# Lab notebook: a minibinder for a lysosomal thiol reductase

The target is gamma-interferon-inducible lysosomal thiol reductase, isoform X3, from *Eurytemora carolleeae*.

Target sequence: MKQFILFSSFLLVGTSTCSAQDAPVEISVYYESLCPDSVEFIVVELDPVFKLFGDAINVQFKPYGIAETTGEEGSWEFTCQHGPNECYGNMMHACLINLVPEQGDIVPLIDCIMSKSPASIATAELCMGRITNPVDIALVEECILVDGSSLLYIS

Starting binder, the first working design: MRRFEIFIYDDGYVVVQLDDGRRIYYNLRALRDDGEPRPASVLAEALAVALGHPFLLPTDDPDRPRIRWVRR

All structures and binding outcomes below were computed with a model; none was measured.

## 1. Ile24 and Leu47

For the mutant with arginine in place of Ile24 and valine in place of Leu47, predicted affinity for the target fell plainly relative to the working design, which was kept. Residue 24, on the binder's third strand, had no steady target contact before or after. Leu47, on the second helix, had packed against target Ile27 and Phe53; Val47 kept Phe53 but exchanged Ile27 for Ile57. Nearby, the backbone hydrogen bonds from binder Val42 and Leu43 to target Glu45 disappeared, which may have contributed. The mutations came together, so neither can be blamed alone.

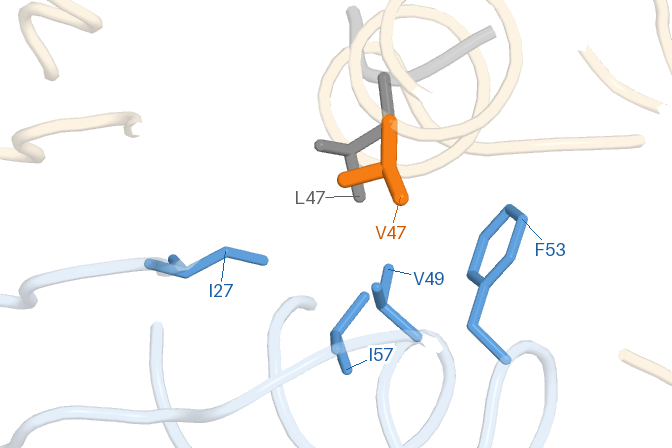
Valine in place of Leu47, with the old side chain in gray, the new one in orange and target residues Ile27, Val49, Phe53 and Ile57 in blue. Here and below, any dashes link polar atoms that lie close in one sampled model; the description keeps to bonds found in a majority of the models.

## 2. Ile8 and Arg71

The effect of leucine in place of Ile8 and proline in place of Arg71 on binding, judged against the working design, was predicted to be a plain reduction. The working design stayed. Ile8 sits on the binder's first strand, where its backbone paired with target Tyr30 and its side chain packed against Asp37, Ser38 and Phe41. Leu8 still met Ser38 and Phe41 and added Tyr31, but lost Asp37 and the pairing with Tyr30. That lost pairing is a likely cost. Residue 71, in a loop, had no steady contact in either version.

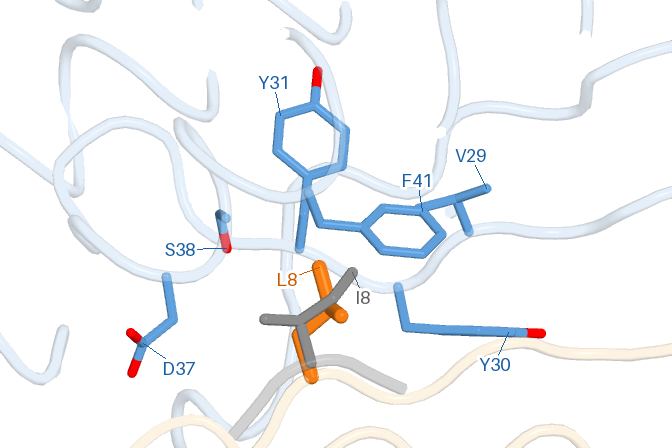
Leucine in place of Ile8, near target residues Val29, Tyr30, Tyr31, Asp37, Ser38 and Phe41.

## 3. Gly12, Val70 and Arg71

Note: glutamate in place of Gly12, leucine in place of Val70 and lysine in place of Arg71 were together expected to weaken the complex with the target severely. The working design was unchanged. Gly12, on the second strand, had offered a backbone hydrogen bond to target Asp37, while residues 70 and 71 had no steady contacts. The model gave no reliable placement for this mutant, so its contacts cannot be compared. A negative side chain brought close to the negative Asp37 would probably be repelled.

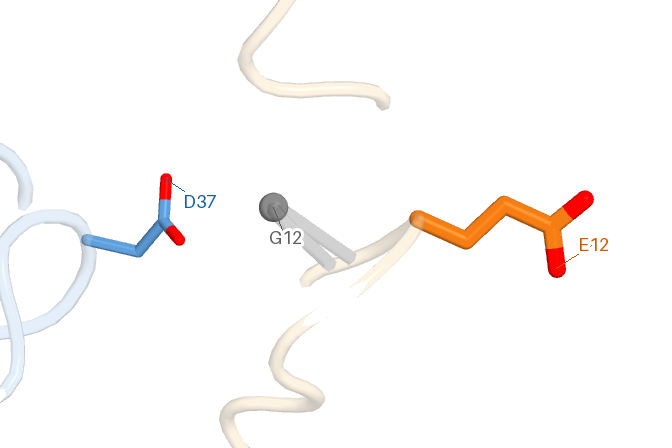
Glutamate in place of Gly12, laid onto the earlier design's pose, near target Asp37.

## 4. Arg3 and Glu5

For the mutant with tryptophan in place of Arg3 and phenylalanine in place of Glu5, predicted affinity for the target fell sharply relative to the working design, which remained in place. Both residues are on the first strand. Arg3 had only grazed target Glu26, whereas Glu5 had packed against target Tyr30 and hydrogen-bonded to it. Again the binder could not be placed with confidence. Phenylalanine's side chain cannot form that hydrogen bond, a plausible part of the loss, though the tryptophan may have mattered too.

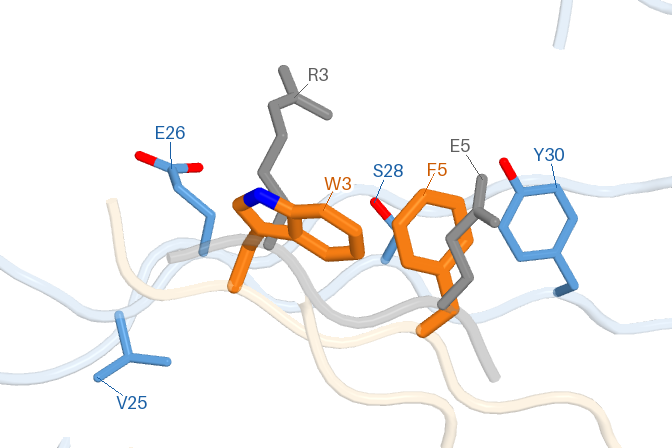
Phenylalanine in place of Glu5 and tryptophan in place of Arg3, near target residues Val25, Glu26, Ser28 and Tyr30.

## 5. Phe4 and Leu56

The effect of isoleucine in place of Phe4 and glutamate in place of Leu56 on binding, judged against the working design, was predicted to be neutral. Neither mutation was carried forward. On the first strand, Phe4 had packed against target Val25 and paired through its backbone with Glu26 and Ser28; Ile4 did the same. Loop residue Leu56 had touched target Phe53, a contact Glu56 gave up. The salt bridge between binder Arg38 and target Glu40 also went. Isoleucine is still oily, which probably explains why the contact with Val25 survived.

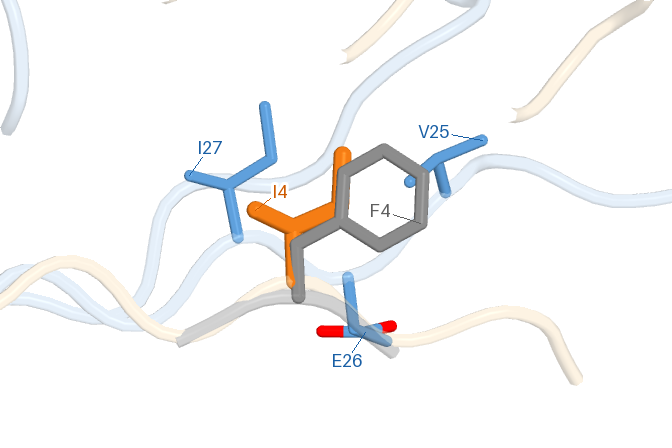
Isoleucine in place of Phe4, near target residues Val25, Glu26 and Ile27.

## 6. Arg2 and Asp10

Note: glutamine in place of Arg2 and glutamate in place of Asp10 were expected to weaken the complex with the target plainly. The working design was kept. Gln2, on the first strand, preserved Arg2's packing on target Val25 and its backbone pairing with Glu26. In the loop after that strand, Asp10 had hydrogen-bonded to target His82 despite sitting near the like-charged Asp37; Glu10 only grazed Asp37. Binder Arg29 gained a salt bridge with target Glu40 as Arg38 lost its own. Losing Arg2's positive charge near Glu26 may have hurt, but the pair cannot be separated.

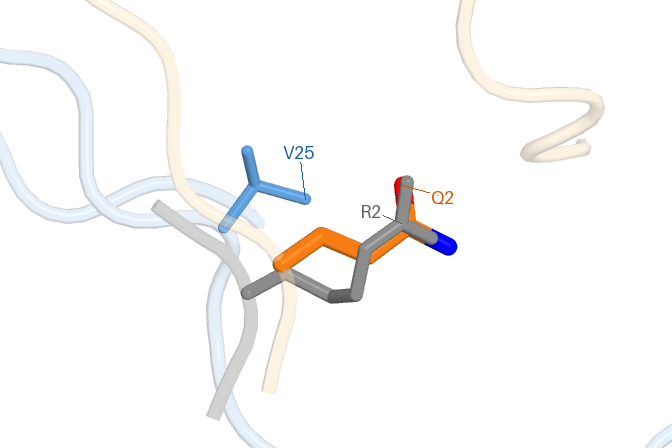
Glutamine in place of Arg2, near target Val25.

## 7. Asp10, Asp11 and Ser41

For the mutant with serine in place of Asp10, asparagine in place of Asp11 and arginine in place of Ser41, predicted affinity for the target stayed level with the working design, which was not replaced. Ser10 lost the hydrogen bond to target His82 and lightly touched Asp37 and Gln81. Asn11 gained a backbone hydrogen bond to Asp37. On the second helix, Arg41 lost Ser41's hydrogen bonds to target Glu45, while neighboring Ala40 moved against that residue. Relief of the like charges near Asp37 may have offset the losses.

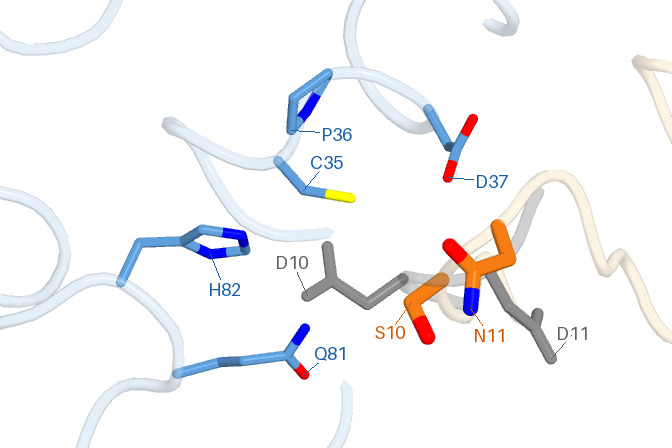
Serine in place of Asp10 and asparagine in place of Asp11, near target residues Cys35, Pro36, Asp37, Gln81 and His82.

## 8. Arg3, Phe55 and Leu56

The effect of glutamine in place of Arg3, valine in place of Phe55 and valine in place of Leu56 on binding, judged against the working design, was predicted to be neutral. The working design remained. Gln3 packed against target Glu26, which Arg3 had only brushed. In the loop after the second helix, Phe55 had lacked a steady contact and Leu56 had covered target Phe53; now Val55 covered it and Val56 scarcely reached it. The binder also shifted on the target. This handover of one oily contact may explain the level result.

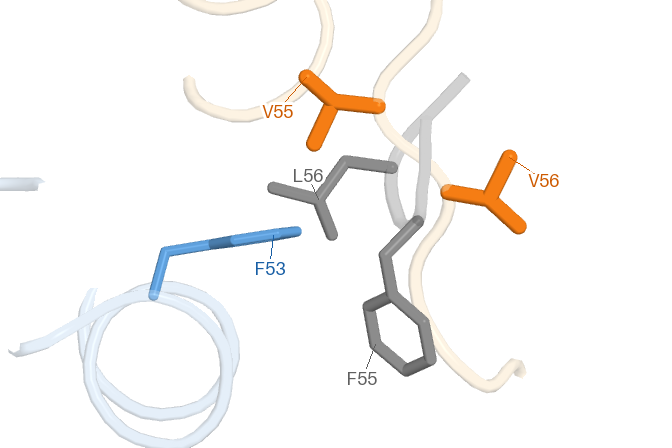
Valine in place of Phe55 and of Leu56, with the old binder laid onto the new pose, near target Phe53.

## 9. Met1, Ile6 and Arg38

Note: tyrosine in place of Met1, methionine in place of Ile6 and lysine in place of Arg38 were expected to weaken the complex with the target plainly. None was kept. Met1 had packed against target Glu26, but Tyr1 merely skimmed Val25. Met6, mid-strand, held its backbone pairing with Ser28 and Tyr30 and its contacts with Ile27 and Phe41, but lost Val29. Loop residue Arg38 had bridged target Glu40 and Glu45; Lys38 made no steady contact, despite keeping the positive charge. The lost salt bridges probably contributed, though three mutations share the result.

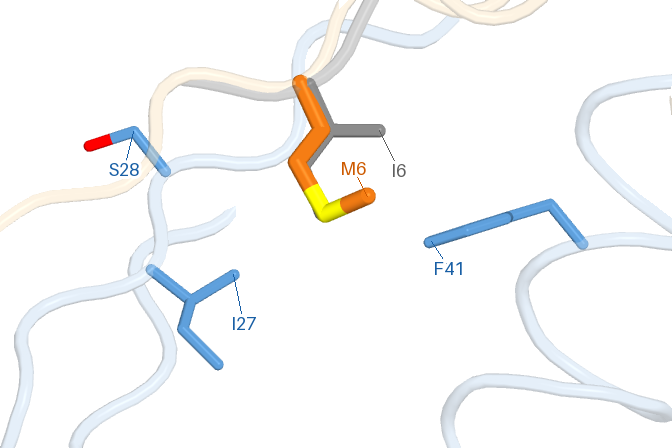
Methionine in place of Ile6, with the old binder laid onto the new pose, near target residues Ile27, Ser28 and Phe41.

## 10. Glu5 and Arg29

For the mutant with lysine in place of Glu5 and methionine in place of Arg29, predicted affinity for the target fell plainly relative to the working design, which stayed. Lys5 still packed against target Tyr30 but lost Glu5's hydrogen bond to it. Arg29, on the first helix, had formed a salt bridge with target Asp37, and Met29 had no steady contact. An uncharged side chain cannot replace that salt bridge, a likely cost, although the lysine may share the blame.

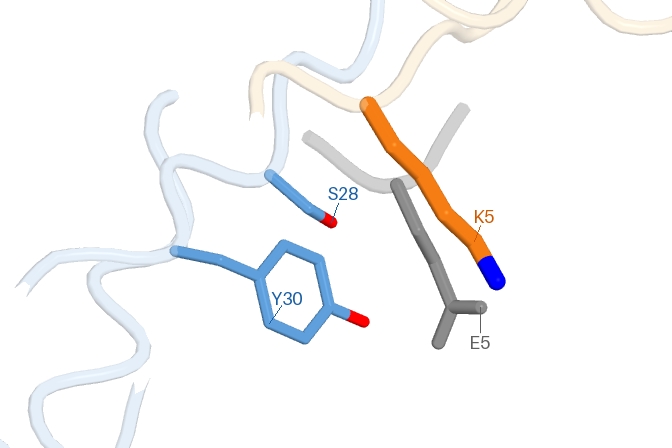
Lysine in place of Glu5, near target residues Ser28 and Tyr30.

## 11. Asp10 and Leu43

The effect of threonine in place of Asp10 and lysine in place of Leu43 on binding, judged against the working design, was predicted to be a plain reduction. The working design was kept. Thr10 lost the hydrogen bond to target His82. Leu43, on the second helix, had packed against target Phe41, Leu46 and Val49; Lys43 abandoned all three for a salt bridge with Glu45. The binder shifted as well. The new charge pair probably did not repay the lost oily packing, though Thr10 may also have played a part.

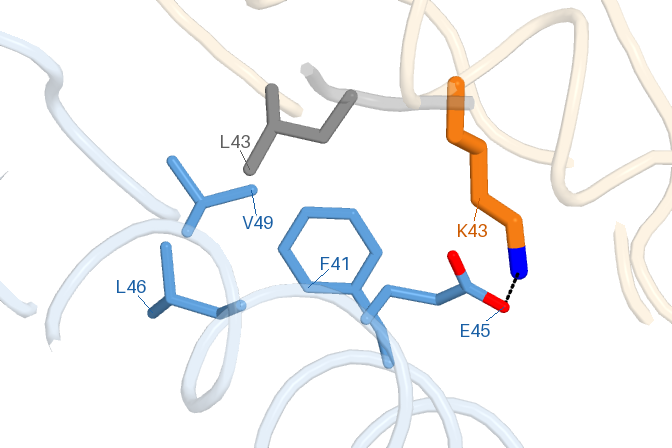
Lysine in place of Leu43, near target residues Phe41, Glu45, Leu46 and Val49.

## 12. Leu47, Phe55 and Pro65

Note: valine in place of Leu47, leucine in place of Phe55 and isoleucine in place of Pro65 were expected to leave the complex with the target unchanged. The working design was not replaced. Val47 again kept target Phe53 and exchanged Ile27 for Ile57. Residues 55 and 65, both in loops, had no steady contact before or after. Elsewhere, binder Arg2's side chain hydrogen-bonded to the backbone of target Ala23, while Val42 lost its backbone hydrogen bond to Glu45. Valine is smaller than leucine but still oily, which may be why it was tolerated here.

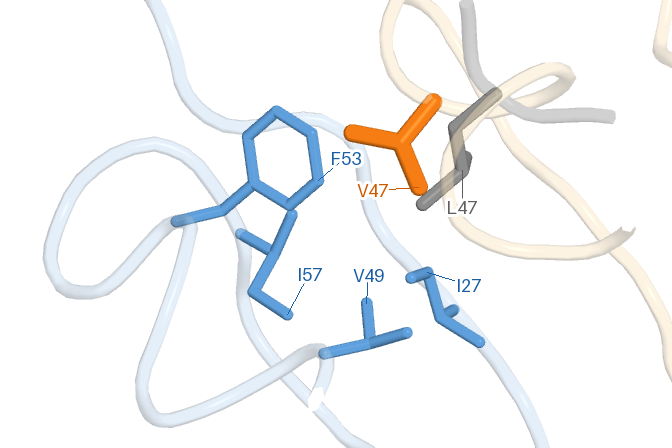
Valine in place of Leu47, near target residues Ile27, Val49, Phe53 and Ile57.

## 13. Arg2, Gly12 and Leu47

For the mutant with leucine in place of Arg2, tyrosine in place of Gly12 and arginine in place of Leu47, predicted affinity for the target fell plainly relative to the working design, which was retained. Leu2 kept the packing on target Val25 and the pairing with Glu26. Tyr12 lost Gly12's backbone hydrogen bond to Asp37. Arg47 gave up Ile27 and Phe53, only grazing Val25, and the binder shifted. A charged side chain probably suits that oily patch poorly, but the three mutations cannot be separated.

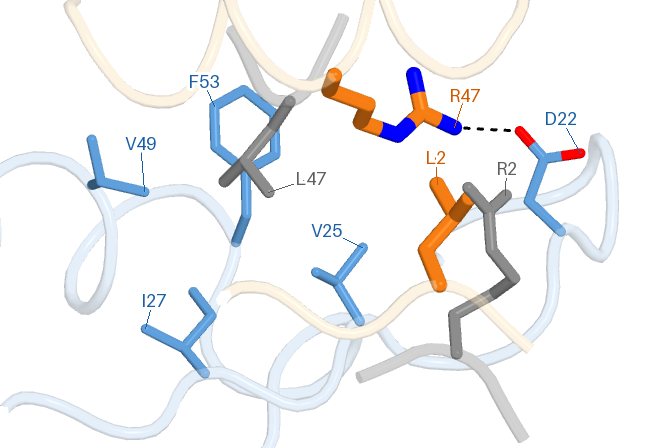
Leucine in place of Arg2 and arginine in place of Leu47, near target residues Asp22, Val25, Ile27, Val49 and Phe53.

## 14. Ile6 and Arg29

The effect of tyrosine in place of Ile6 and glycine in place of Arg29 on binding, judged against the working design, was predicted to be a large reduction. The working design stayed. Ile6 had packed against target Ile27, Val29 and Phe41, and Arg29 had held its salt bridge with Asp37. No trustworthy placement emerged, so the new contacts are unknown. Glycine has no side chain with which to keep the salt bridge, and that may be part of the cost; the bulkier Tyr6 cannot be ruled out.

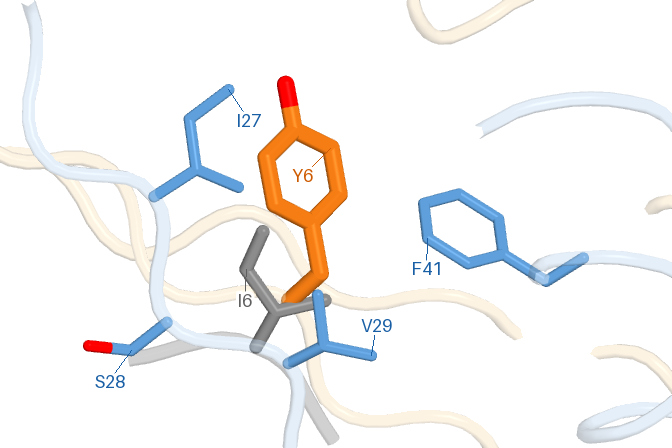
Tyrosine in place of Ile6, near target residues Ile27, Ser28, Val29 and Phe41.

## 15. Ile8, Leu43 and His53

Note: glutamate in place of Ile8, threonine in place of Leu43 and serine in place of His53 were expected to weaken the complex with the target severely. The working design was unchanged. Ile8 had touched target Asp37, Ser38 and Phe41, and Leu43 had covered Phe41, Leu46 and Val49; loop residue His53 had no steady contact. The mutant could not be placed reliably. Glu8 would probably bring negative charge toward Asp37, though the loss of Leu43 may also have counted.

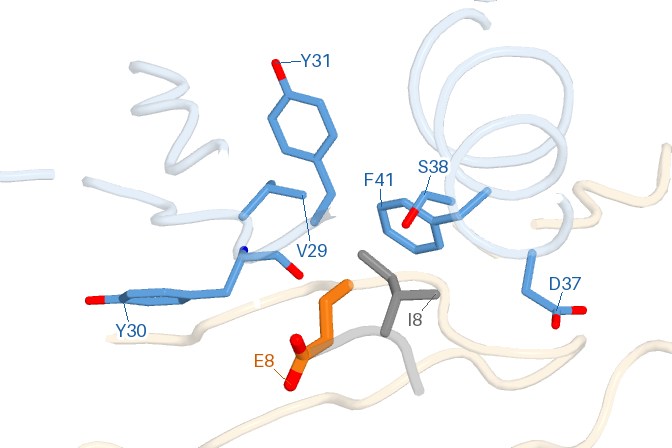
Glutamate in place of Ile8, laid onto the earlier design's pose, near target residues Val29, Tyr30, Tyr31, Asp37, Ser38 and Phe41.

## 16. Phe4, Arg22 and Leu47

For the mutant with isoleucine in place of Phe4, serine in place of Arg22 and valine in place of Leu47, predicted affinity for the target rose plainly relative to the working design. All three mutations were carried forward. Ile4 kept its backbone pairing and its contact with target Val25, and added Ile27. Val47 gave up Ile27, kept Phe53 and gained Ile57. Binder Ala50 now met Val25, while Val42 and Leu43 lost backbone hydrogen bonds to Glu45. Residue 22, on the third strand, had no steady contact in either version. Ile4 taking over Ile27 may have helped, but no single mutation earns the credit.

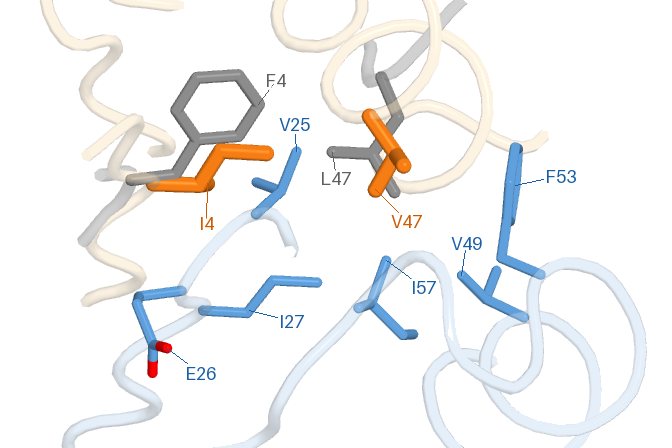
Isoleucine in place of Phe4 and valine in place of Leu47, near target residues Val25, Glu26, Ile27, Val49, Phe53 and Ile57.

## 17. Ile4 and Tyr26

The effect of leucine in place of Ile4 and arginine in place of Tyr26 on binding, judged against the new working design, was predicted to be a plain reduction. Neither was kept. Leu4 reproduced Ile4's contacts with target Val25 and Ile27 and its backbone pairing. Tyr26, on the third strand, had packed against target Glu45 and hydrogen-bonded to it; Arg26 made no steady contact, despite a charge that could have suited Glu45. Losing the tyrosine's contact is the likelier cost, though Leu4 is not cleared.

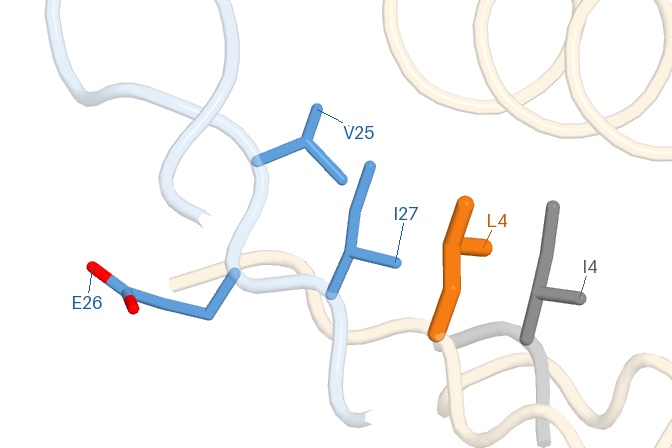
Leucine in place of Ile4, near target residues Val25, Glu26 and Ile27.

## 18. Ser41 and Ala50

Note: arginine in place of Ser41 and glutamate in place of Ala50 were expected to strengthen the complex with the target plainly. Both were carried forward. In this working design Ser41 had only skimmed target Val49, and Arg41 had no steady contact. Glu50, also on the second helix, packed against target Val25 as Ala50 had. Binder Pro39 and Ala40 moved against Glu45, while Leu28 lost Asp37. These modest changes do not clearly explain the gain, and the two mutations were not separated.

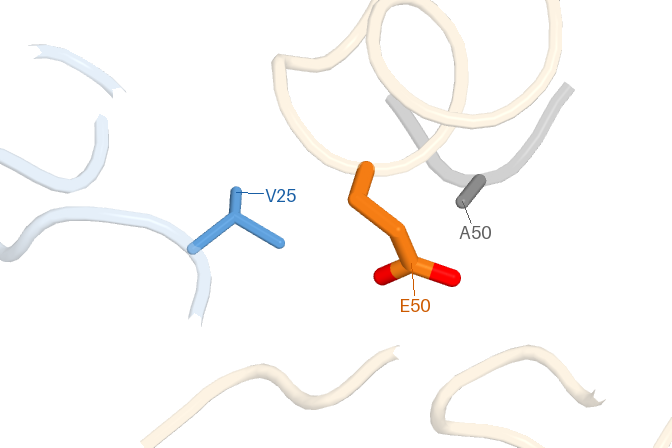
Glutamate in place of Ala50, near target Val25.

## The final design

The last working design was the best overall, and was predicted to bind far better than the start. It carries five mutations: Ile4, Ser22, Arg41, Val47 and Glu50.

Final binder: MRRIEIFIYDDGYVVVQLDDGSRIYYNLRALRDDGEPRPARVLAEAVAVELGHPFLLPTDDPDRPRIRWVRR

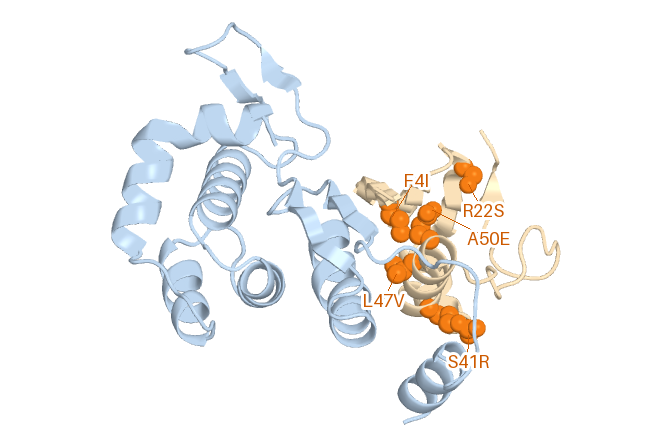
The whole final complex, with the target in pale blue, the binder in pale orange and the side chains that differ from the start as orange spheres.

## What this target wants from a binder

The predictions favor a first strand that pairs with target residues Glu26, Ser28 and Tyr30 and carries compact, branched oily side chains. Isoleucine served well at positions 4, 6 and 8. At 6 and 8, every mutant tried was predicted to be worse, always alongside other mutations. Glutamate at position 5 and arginine at position 2 also look worth keeping, with the same reservation.

The second helix needs oily side chains facing target Phe41, Leu46, Val49 and Phe53. Leucine is favored at 43. At 47, valine fared differently in different company, but arginine came only with a loss. Position 41 tolerated arginine.

Around this core, the target's acidic residues favor particular partners: Arg29 for Asp37, Arg38 for Glu40 and Glu45 in the starting design, and Tyr26 for Glu45. Arg38's salt bridges were sometimes lost without a predicted penalty, so that advice is weaker. Gly12, close to Asp37, is best left small.

The predictions advise against adding negative charge near Asp37, placing charge in the oily patch, or swapping the contact-making residues of the first strand freely. Most mutations were tested in company, so these are leanings, not rules.